# Substitutions in a minibinder against a DUF4240 protein

The target is a DUF4240 domain-containing protein from Colwelliaceae.

Target sequence: MSKSNYLTPHEERFEYWLKDNMPYLSKLWDFTEARYEKELVDNFLGVCSSSEAIMCCFAIQVWTGGLNIEYEFNLFRAMRVLGDKEIKVIQKWVAEPWFC

Starting binder sequence: MSSFERFAEFIRYQVENGKISVAFAINILVMYVLLVIKEVKENGLELSEEEIKQIKFFANAADGDSDEDFDEVVDVFFDLVEKLKKKLEKSKKH

Modelled complex:
Amino acid sequence: MSKSNYLTPHEERFEYWLKDNMPYLSKLWDFTEARYEKELVDNFLGVCSSSEAIMCCFAIQVWTGGLNIEYEFNLFRAMRVLGDKEIKVIQKWVAEPWFC
Amino acid sequence: MSSFERFAEFIRYQVENGKISVAFAINILVMYVLLVIKEVKENGLELSEEEIKQIKFFANAADGDSDEDFDEVVDVFFDLVEKLKKKLEKSKKH
Repeated sequence: MSKSNYLTPHEERFEYWLKDNMPYLSKLWDFTEARYEKELVDNFLGVCSSSEAIMCCFAIQVWTGGLNIEYEFNLFRAMRVLGDKEIKVIQKWVAEPWFC
Repeated sequence: MSSFERFAEFIRYQVENGKISVAFAINILVMYVLLVIKEVKENGLELSEEEIKQIKFFANAADGDSDEDFDEVVDVFFDLVEKLKKKLEKSKKH
């Protein structure tokens, strides 16, 4: 085995999905350790755009199943702020959802 | 067994097994409703007064104002999506 850590199939799917759709968020995860880094997330949320913050919180909801309530996601607020590209990412996920 | 009913039952199953939170599940169902509403509006169709009331119910439920029963949310989801889907099917028959 050449890998230092193994992701589950759904966590591996998440990594590819995140890098394809929101590559700016990939640095917030340590995929070798299968976790996001709270300090990096908090620092990112302190400086990012409103759209980036919403997508970050959505990605954390997908990763945690919404079980970590620290990072709230509200769809109606998202619709007010997000552009078509971000909305399409969410729509595609909703059409065929998976959970880590 | 319609596709939207299978979708909602899949989401309910995830909640029941502790895989996802009720709050996230509600947001997922609302996202689905908004996709159907987008299609209704793209076809030039109007929303009824009752449908608008049901959309407001979802807005409150998604806001996390906590008293909403998930079973009630699913029941409203079934009723609203069925009505919107029938509206779309009626408009496409020529």

All structures and binding effects described here are predicted by computation, and none is a laboratory measurement.

## 1. S21Q

Binder S21, in the loop before helix 2, forms a backbone-to-backbone hydrogen bond with target G65 and also hydrogen-bonds to the backbone of target G66. The substitution modeled here is S21Q, and it appears to impair binding severely.

The mutant has no reliable placement on the target. A small serine probably lets the two backbones approach closely in a way that the longer glutamine cannot. The starting design remains the current lead.

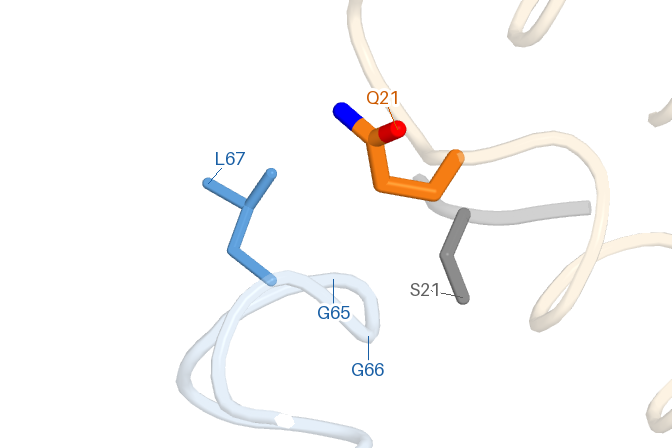
S21Q, with the old side chain in gray, the new one in orange, and target G65, G66 and L67 in blue. In every panel, a dashed line is a polar contact in that particular model; a bond that most other predictions lack is treated as absent in the text.

## 2. F58V

The binder's F58, in helix 3, only grazes target F76. The modeled complex suggests that F58V loosens binding relative to the current lead.

Valine makes no consistent target contact. Binder V30 also loses target F76, although binder L34 gains target M79. The large ring may support neighboring binder side chains more than it grips the target.

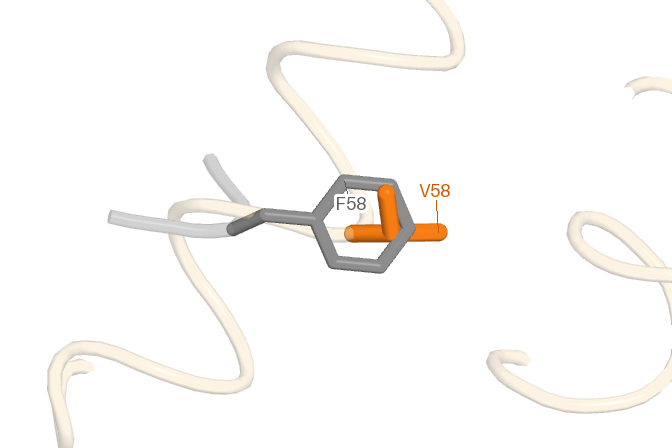
F58V, with no target residue near enough to be drawn.

## 3. F24T

Binder F24, in helix 2, rests against target Q61, V62, G65, G66, W93 and F99. With F24T, the binder is expected to bind far less avidly than the current lead.

No dependable bound arrangement emerges. The short, polar threonine presumably leaves empty much of the pocket that the aromatic ring fills.

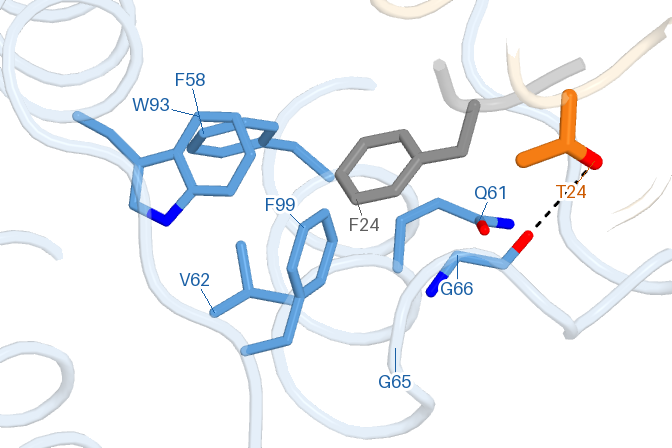
F24T among target F58, Q61, V62, G65, G66, W93 and F99.

## 4. F24W

F24W puts a larger ring system in place of the same phenylalanine, between the target's G65–G66 loop and W93. This mutant shows much better predicted binding and becomes the current lead.

Tryptophan keeps target Q61, G65, G66 and W93, and trades V62 and F99 for the target's F58 and F73. Binder L34 also picks up target M79. The broad indole probably fills the pocket more completely, reaching more of its aromatic lining.

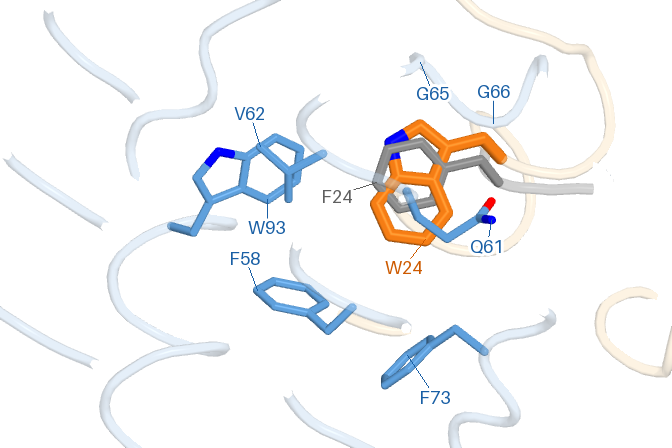
F24W among target F58, Q61, V62, G65, G66, F73 and W93.

## 5. L34K

Binder L34, farther along helix 2, lies against target L75 and M79. When L34K is introduced into the current lead, predicted binding declines sharply.

Lysine keeps both contacts and adds target F76, but all of these partners are nonpolar. The likely cost is taking a charged group out of water with nothing to compensate it. Touching more residues need not make a better interface.

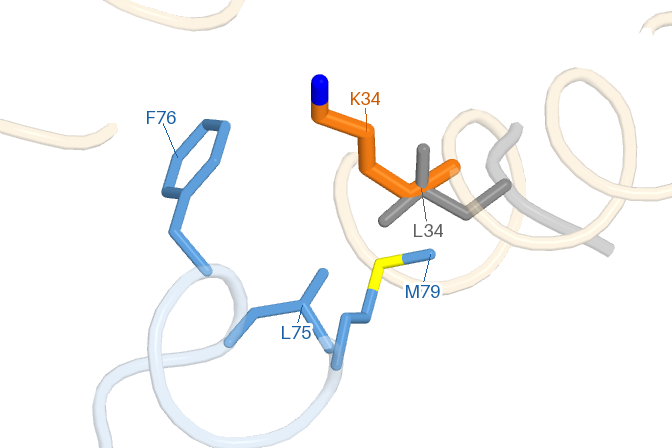
L34K beside target L75, F76 and M79.

## 6. M31L

Binder M31, in helix 2, contacts target L75 and V94. M31L is modeled in this case, and it appears to leave binding essentially unaffected.

Leucine retains those partners and adds target F73 and I90, while binder F10, N27 and L35 gain target P97, L75 and M79, respectively. The added contacts bring no clear benefit, and either hydrophobic side chain seems adequate. The current lead keeps methionine.

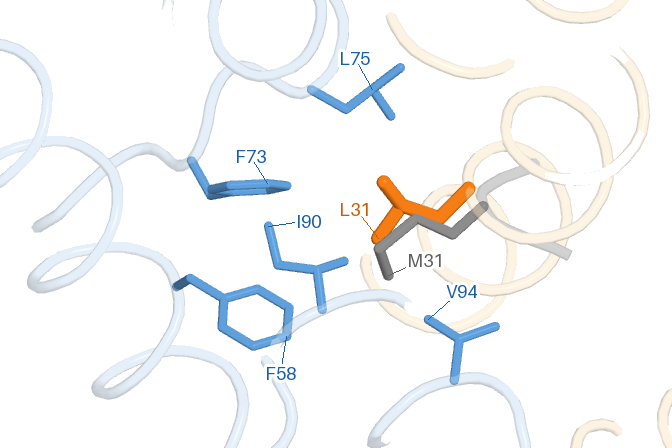
M31L beside target F58, F73, L75, I90 and V94.

## 7. W24Q

Binder W24 occupies the pocket formed by target F58, Q61, G65, G66, F73 and W93. The binder with W24Q is predicted to bind much less avidly than the current lead.

The mutant cannot be positioned on the target with any certainty. A flexible, polar glutamine is probably a poor stand-in for a broad, flat surface among aromatic neighbors.

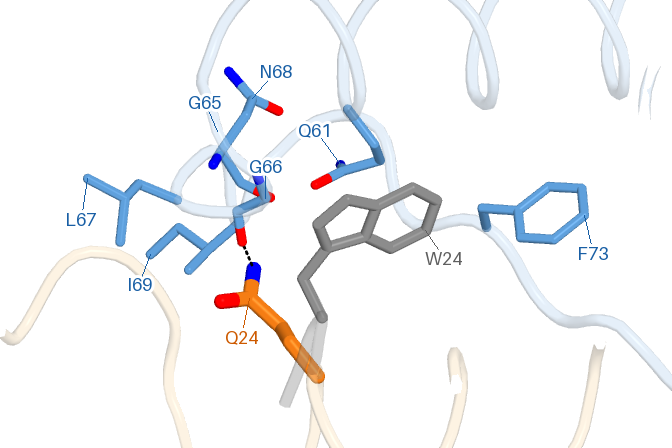
W24Q with target Q61, G65, G66, L67, N68, I69 and F73.

## 8. K38L

Binder K38, in helix 2, makes only glancing contact with target Q91. The K38L mutant shows roughly unchanged predicted binding and is not carried forward.

Leucine likewise just brushes Q91, and binder V30 loses target L75. This position seems too peripheral for the choice between a charged and a nonpolar side chain to matter much.

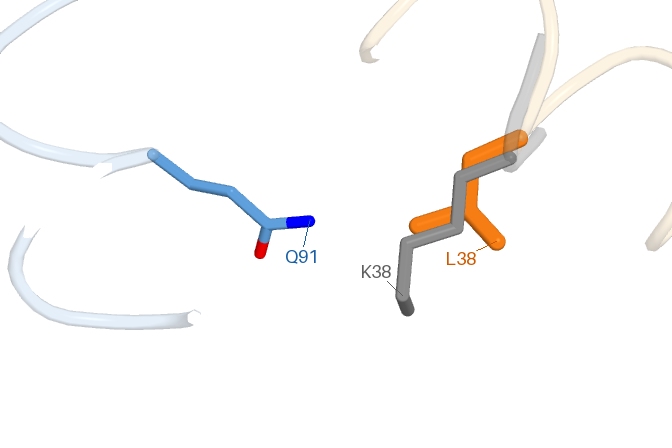
K38L near target Q91.

## 9. I20M

Binder I20, in the loop before helix 2, sits against target G65 and F99. When I20M enters the current lead, computed binding falls steeply.

Methionine keeps F99 but loses G65. Binder Q14 and I28 also lose target F99, and binder K19 loses its hydrogen bond to target C100, though binder L35 gains target A95. The branched, less flexible isoleucine may brace the loop and the contacts around it.

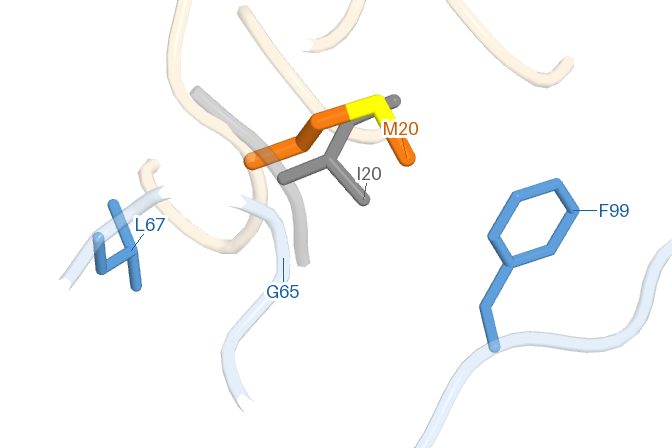
I20M beside target G65, L67 and F99.

## 10. F7V

Binder F7, in helix 1, covers target V94 and P97. The modeled complex suggests that F7V weakens binding compared with the current lead.

Valine reaches only P97. New contacts elsewhere, from binder K19, I28 and M31 to target C100, V94 and F73, respectively, do not make up the difference. Valine is probably too short to span this nonpolar patch.

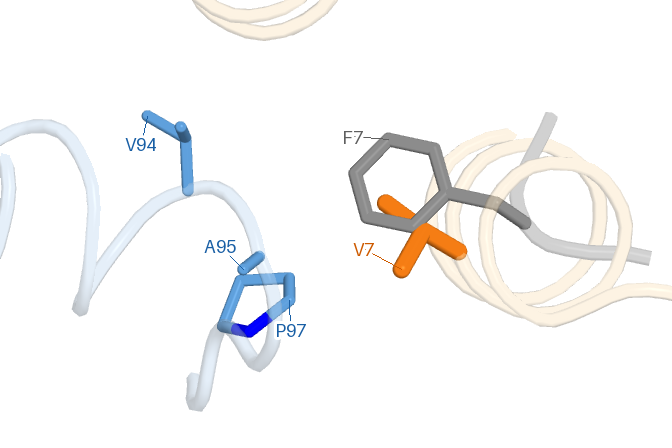
F7V beside target V94, A95 and P97.

## 11. W24Y

W24Y places a different aromatic residue where binder W24 meets target F58, Q61, G65, G66, F73 and W93. This binder is expected to bind far less avidly than the current lead.

Tyrosine holds on to Q61, G65, G66 and W93 but misses the target's F58 and F73, and binder L34 loses target M79. These are the very contacts gained with F24W, which suggests that the indole's size and shape matter beyond aromatic character alone.

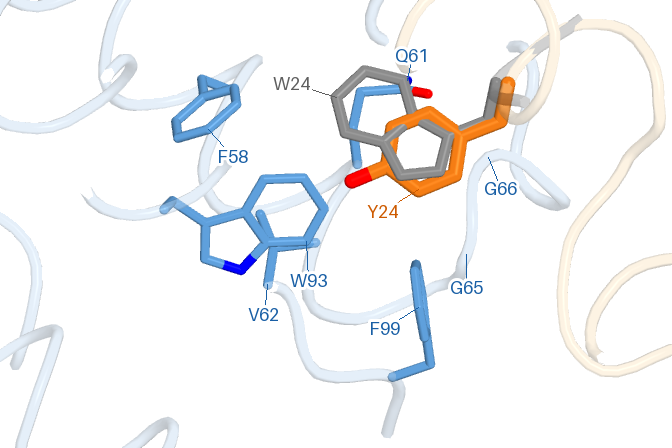
W24Y among target F58, Q61, V62, G65, G66, W93 and F99.

## 12. L35F

Binder L35, in helix 2, leans on Q91 and V94 in a target helix. The L35F mutant shows better predicted binding and becomes the current lead, which now carries both F24W and L35F.

Phenylalanine keeps both partners and extends to target I87 and I90. Binder M31 gains target F73, while binder L34 loses target M79. The larger ring probably helps by burying more of the target helix's hydrophobic face.

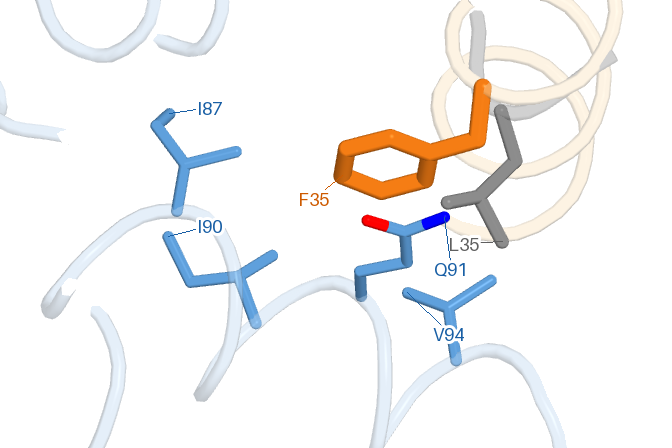
L35F beside target I87, I90, Q91 and V94.

## 13. F7R

Binder F7 still lies over target V94 and P97. When F7R is introduced into the current lead, predicted binding declines.

Arginine hydrogen-bonds to the backbone of target V94 and A95 and rests against A95, but the packing against V94 and P97 is gone. Binder I11 also loses target F99. Together with F7V, this suggests that the patch favors broad nonpolar cover, which the new hydrogen bonds do not replace.

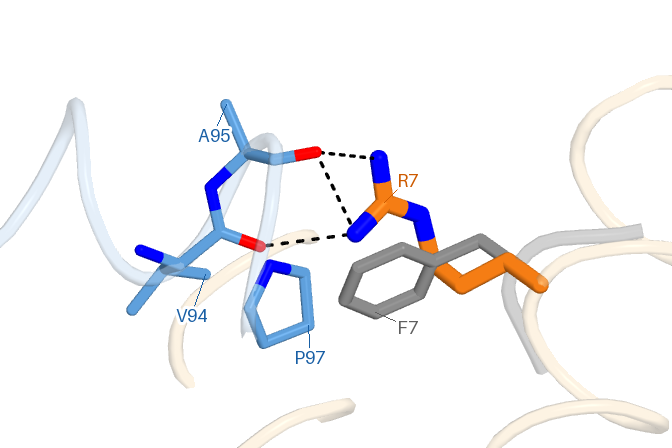
F7R beside target V94, A95 and P97.

## 14. F10L

Binder F10, in helix 1, contacts target F99. Here the modeled substitution is F10L, and it appears to make little difference to binding.

Leucine still meets F99, although binder I28 loses its contact with that residue. An aromatic ring seems unnecessary at position 10, but without a gain the current lead stays as it is.

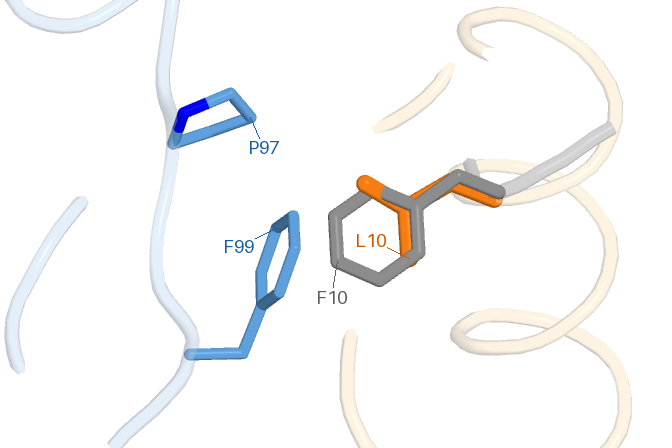
F10L near target P97 and F99.

## 15. L34M

In the current lead, binder L34 touches target L75. The modeled complex suggests that L34M does not appreciably change binding, so leucine stays.

Methionine contacts target L75 and F76, while binder V30 loses L75. Lysine also reaches F76 yet fares badly, so remaining uncharged probably matters more here than reach.

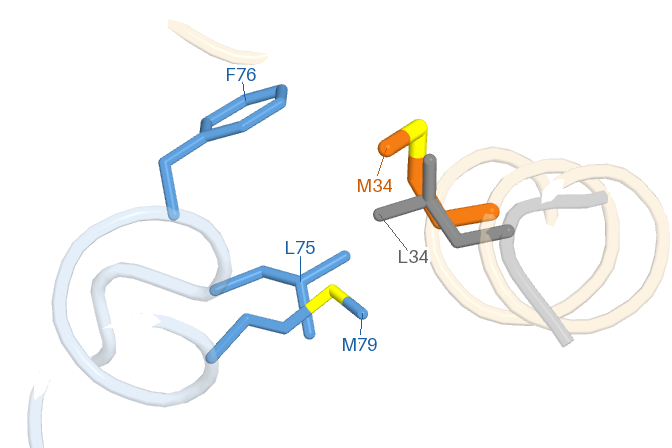
L34M beside target L75, F76 and M79.

## 16. K19P

Binder K19, in the loop after helix 1, hydrogen-bonds to the backbone of target C100. With K19P, the binder is predicted to bind about as avidly as the current lead, and the substitution is not kept.

Proline gives up that bond and only skims target T64, G65, L67 and F99. The bond may contribute little, or a stiffer loop may offset its loss.

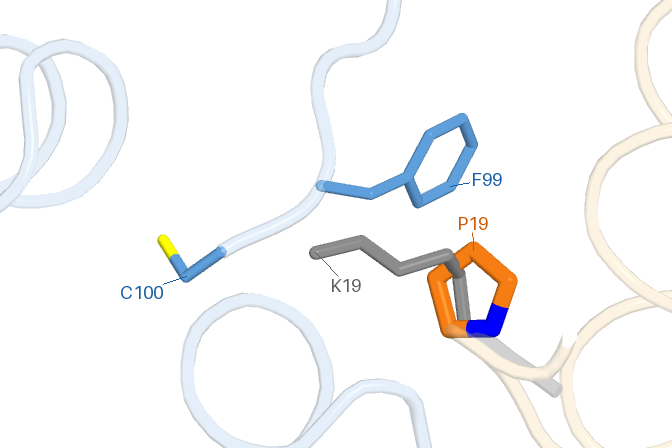
K19P near target F99 and C100.

## 17. F10I

F10I puts a branched aliphatic side chain where the ring of binder F10 meets target F99. The mutant shows nearly unchanged computed binding, and the current lead is retained.

Isoleucine hardly reaches F99, and binder I28 and M31 lose target F99 and F73, respectively. As with F10L, the result suggests that position 10 bears little of the load.

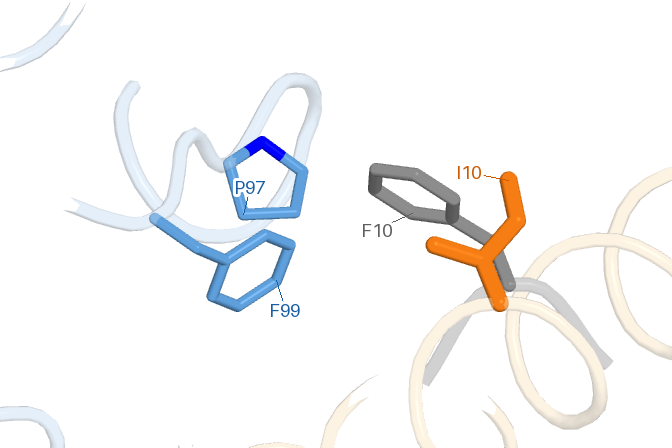
F10I near target P97 and F99.

## 18. W24H

Binder W24 still fills the pocket between the target's F58, Q61, G65, G66, F73 and W93. When W24H is introduced into the current lead, predicted binding drops drastically.

No trustworthy model of the complex results. Histidine is aromatic, but its small, polar ring probably cannot fill this largely hydrophobic space.

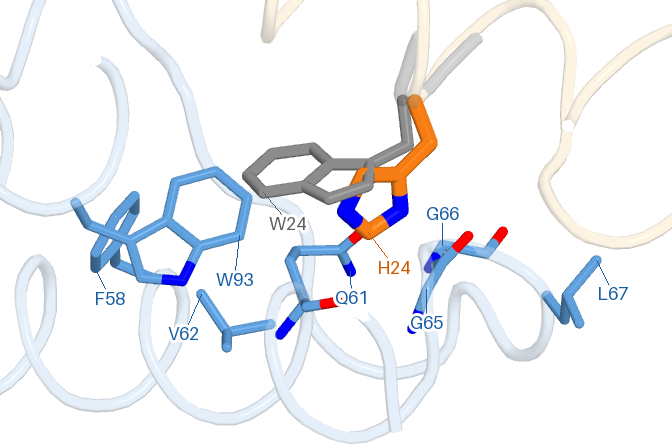
W24H laid onto the earlier design's pose, with target F58, Q61, V62, G65, G66, L67 and W93.

## The resulting design

The best design overall carries F24W and L35F, and it is predicted to bind far better than the starting binder, with a confidently modeled interface.

Final binder sequence: MSSFERFAEFIRYQVENGKISVAWAINILVMYVLFVIKEVKENGLELSEEEIKQIKFFANAADGDSDEDFDEVVDVFFDLVEKLKKKLEKSKKH

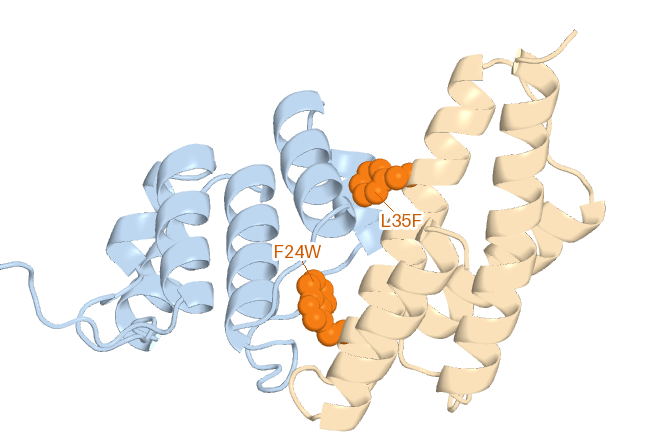
The whole final complex, with the target in pale blue, the binder in pale orange, and the substituted binder side chains W24 and F35 as orange spheres.

## What this target wants from a binder

The predictions favor large aromatic side chains at two places on binder helix 2. Above all, they favor tryptophan at position 24, reaching target F58, F73 and W93. Phenylalanine and tyrosine do much worse there, and threonine, glutamine and histidine yield no reliable complex. At position 35, phenylalanine does better than leucine, lying along target I87, I90, Q91 and V94.

They also favor keeping binder I20 and S21 against the target's G65–G66 loop, and binder F7 over target V94 and P97. The binder's F58 is worth retaining despite its minimal direct contact. Binder positions 10, 31 and 34 accept the other hydrophobic residues tried, while 19 tolerates proline and 38 tolerates leucine.

The changes to avoid in the binder, on these predictions, are a smaller or more polar residue at 24, a positive charge at 34, longer and more flexible side chains at 20 and 21, and a small or charged replacement for the ring at 7.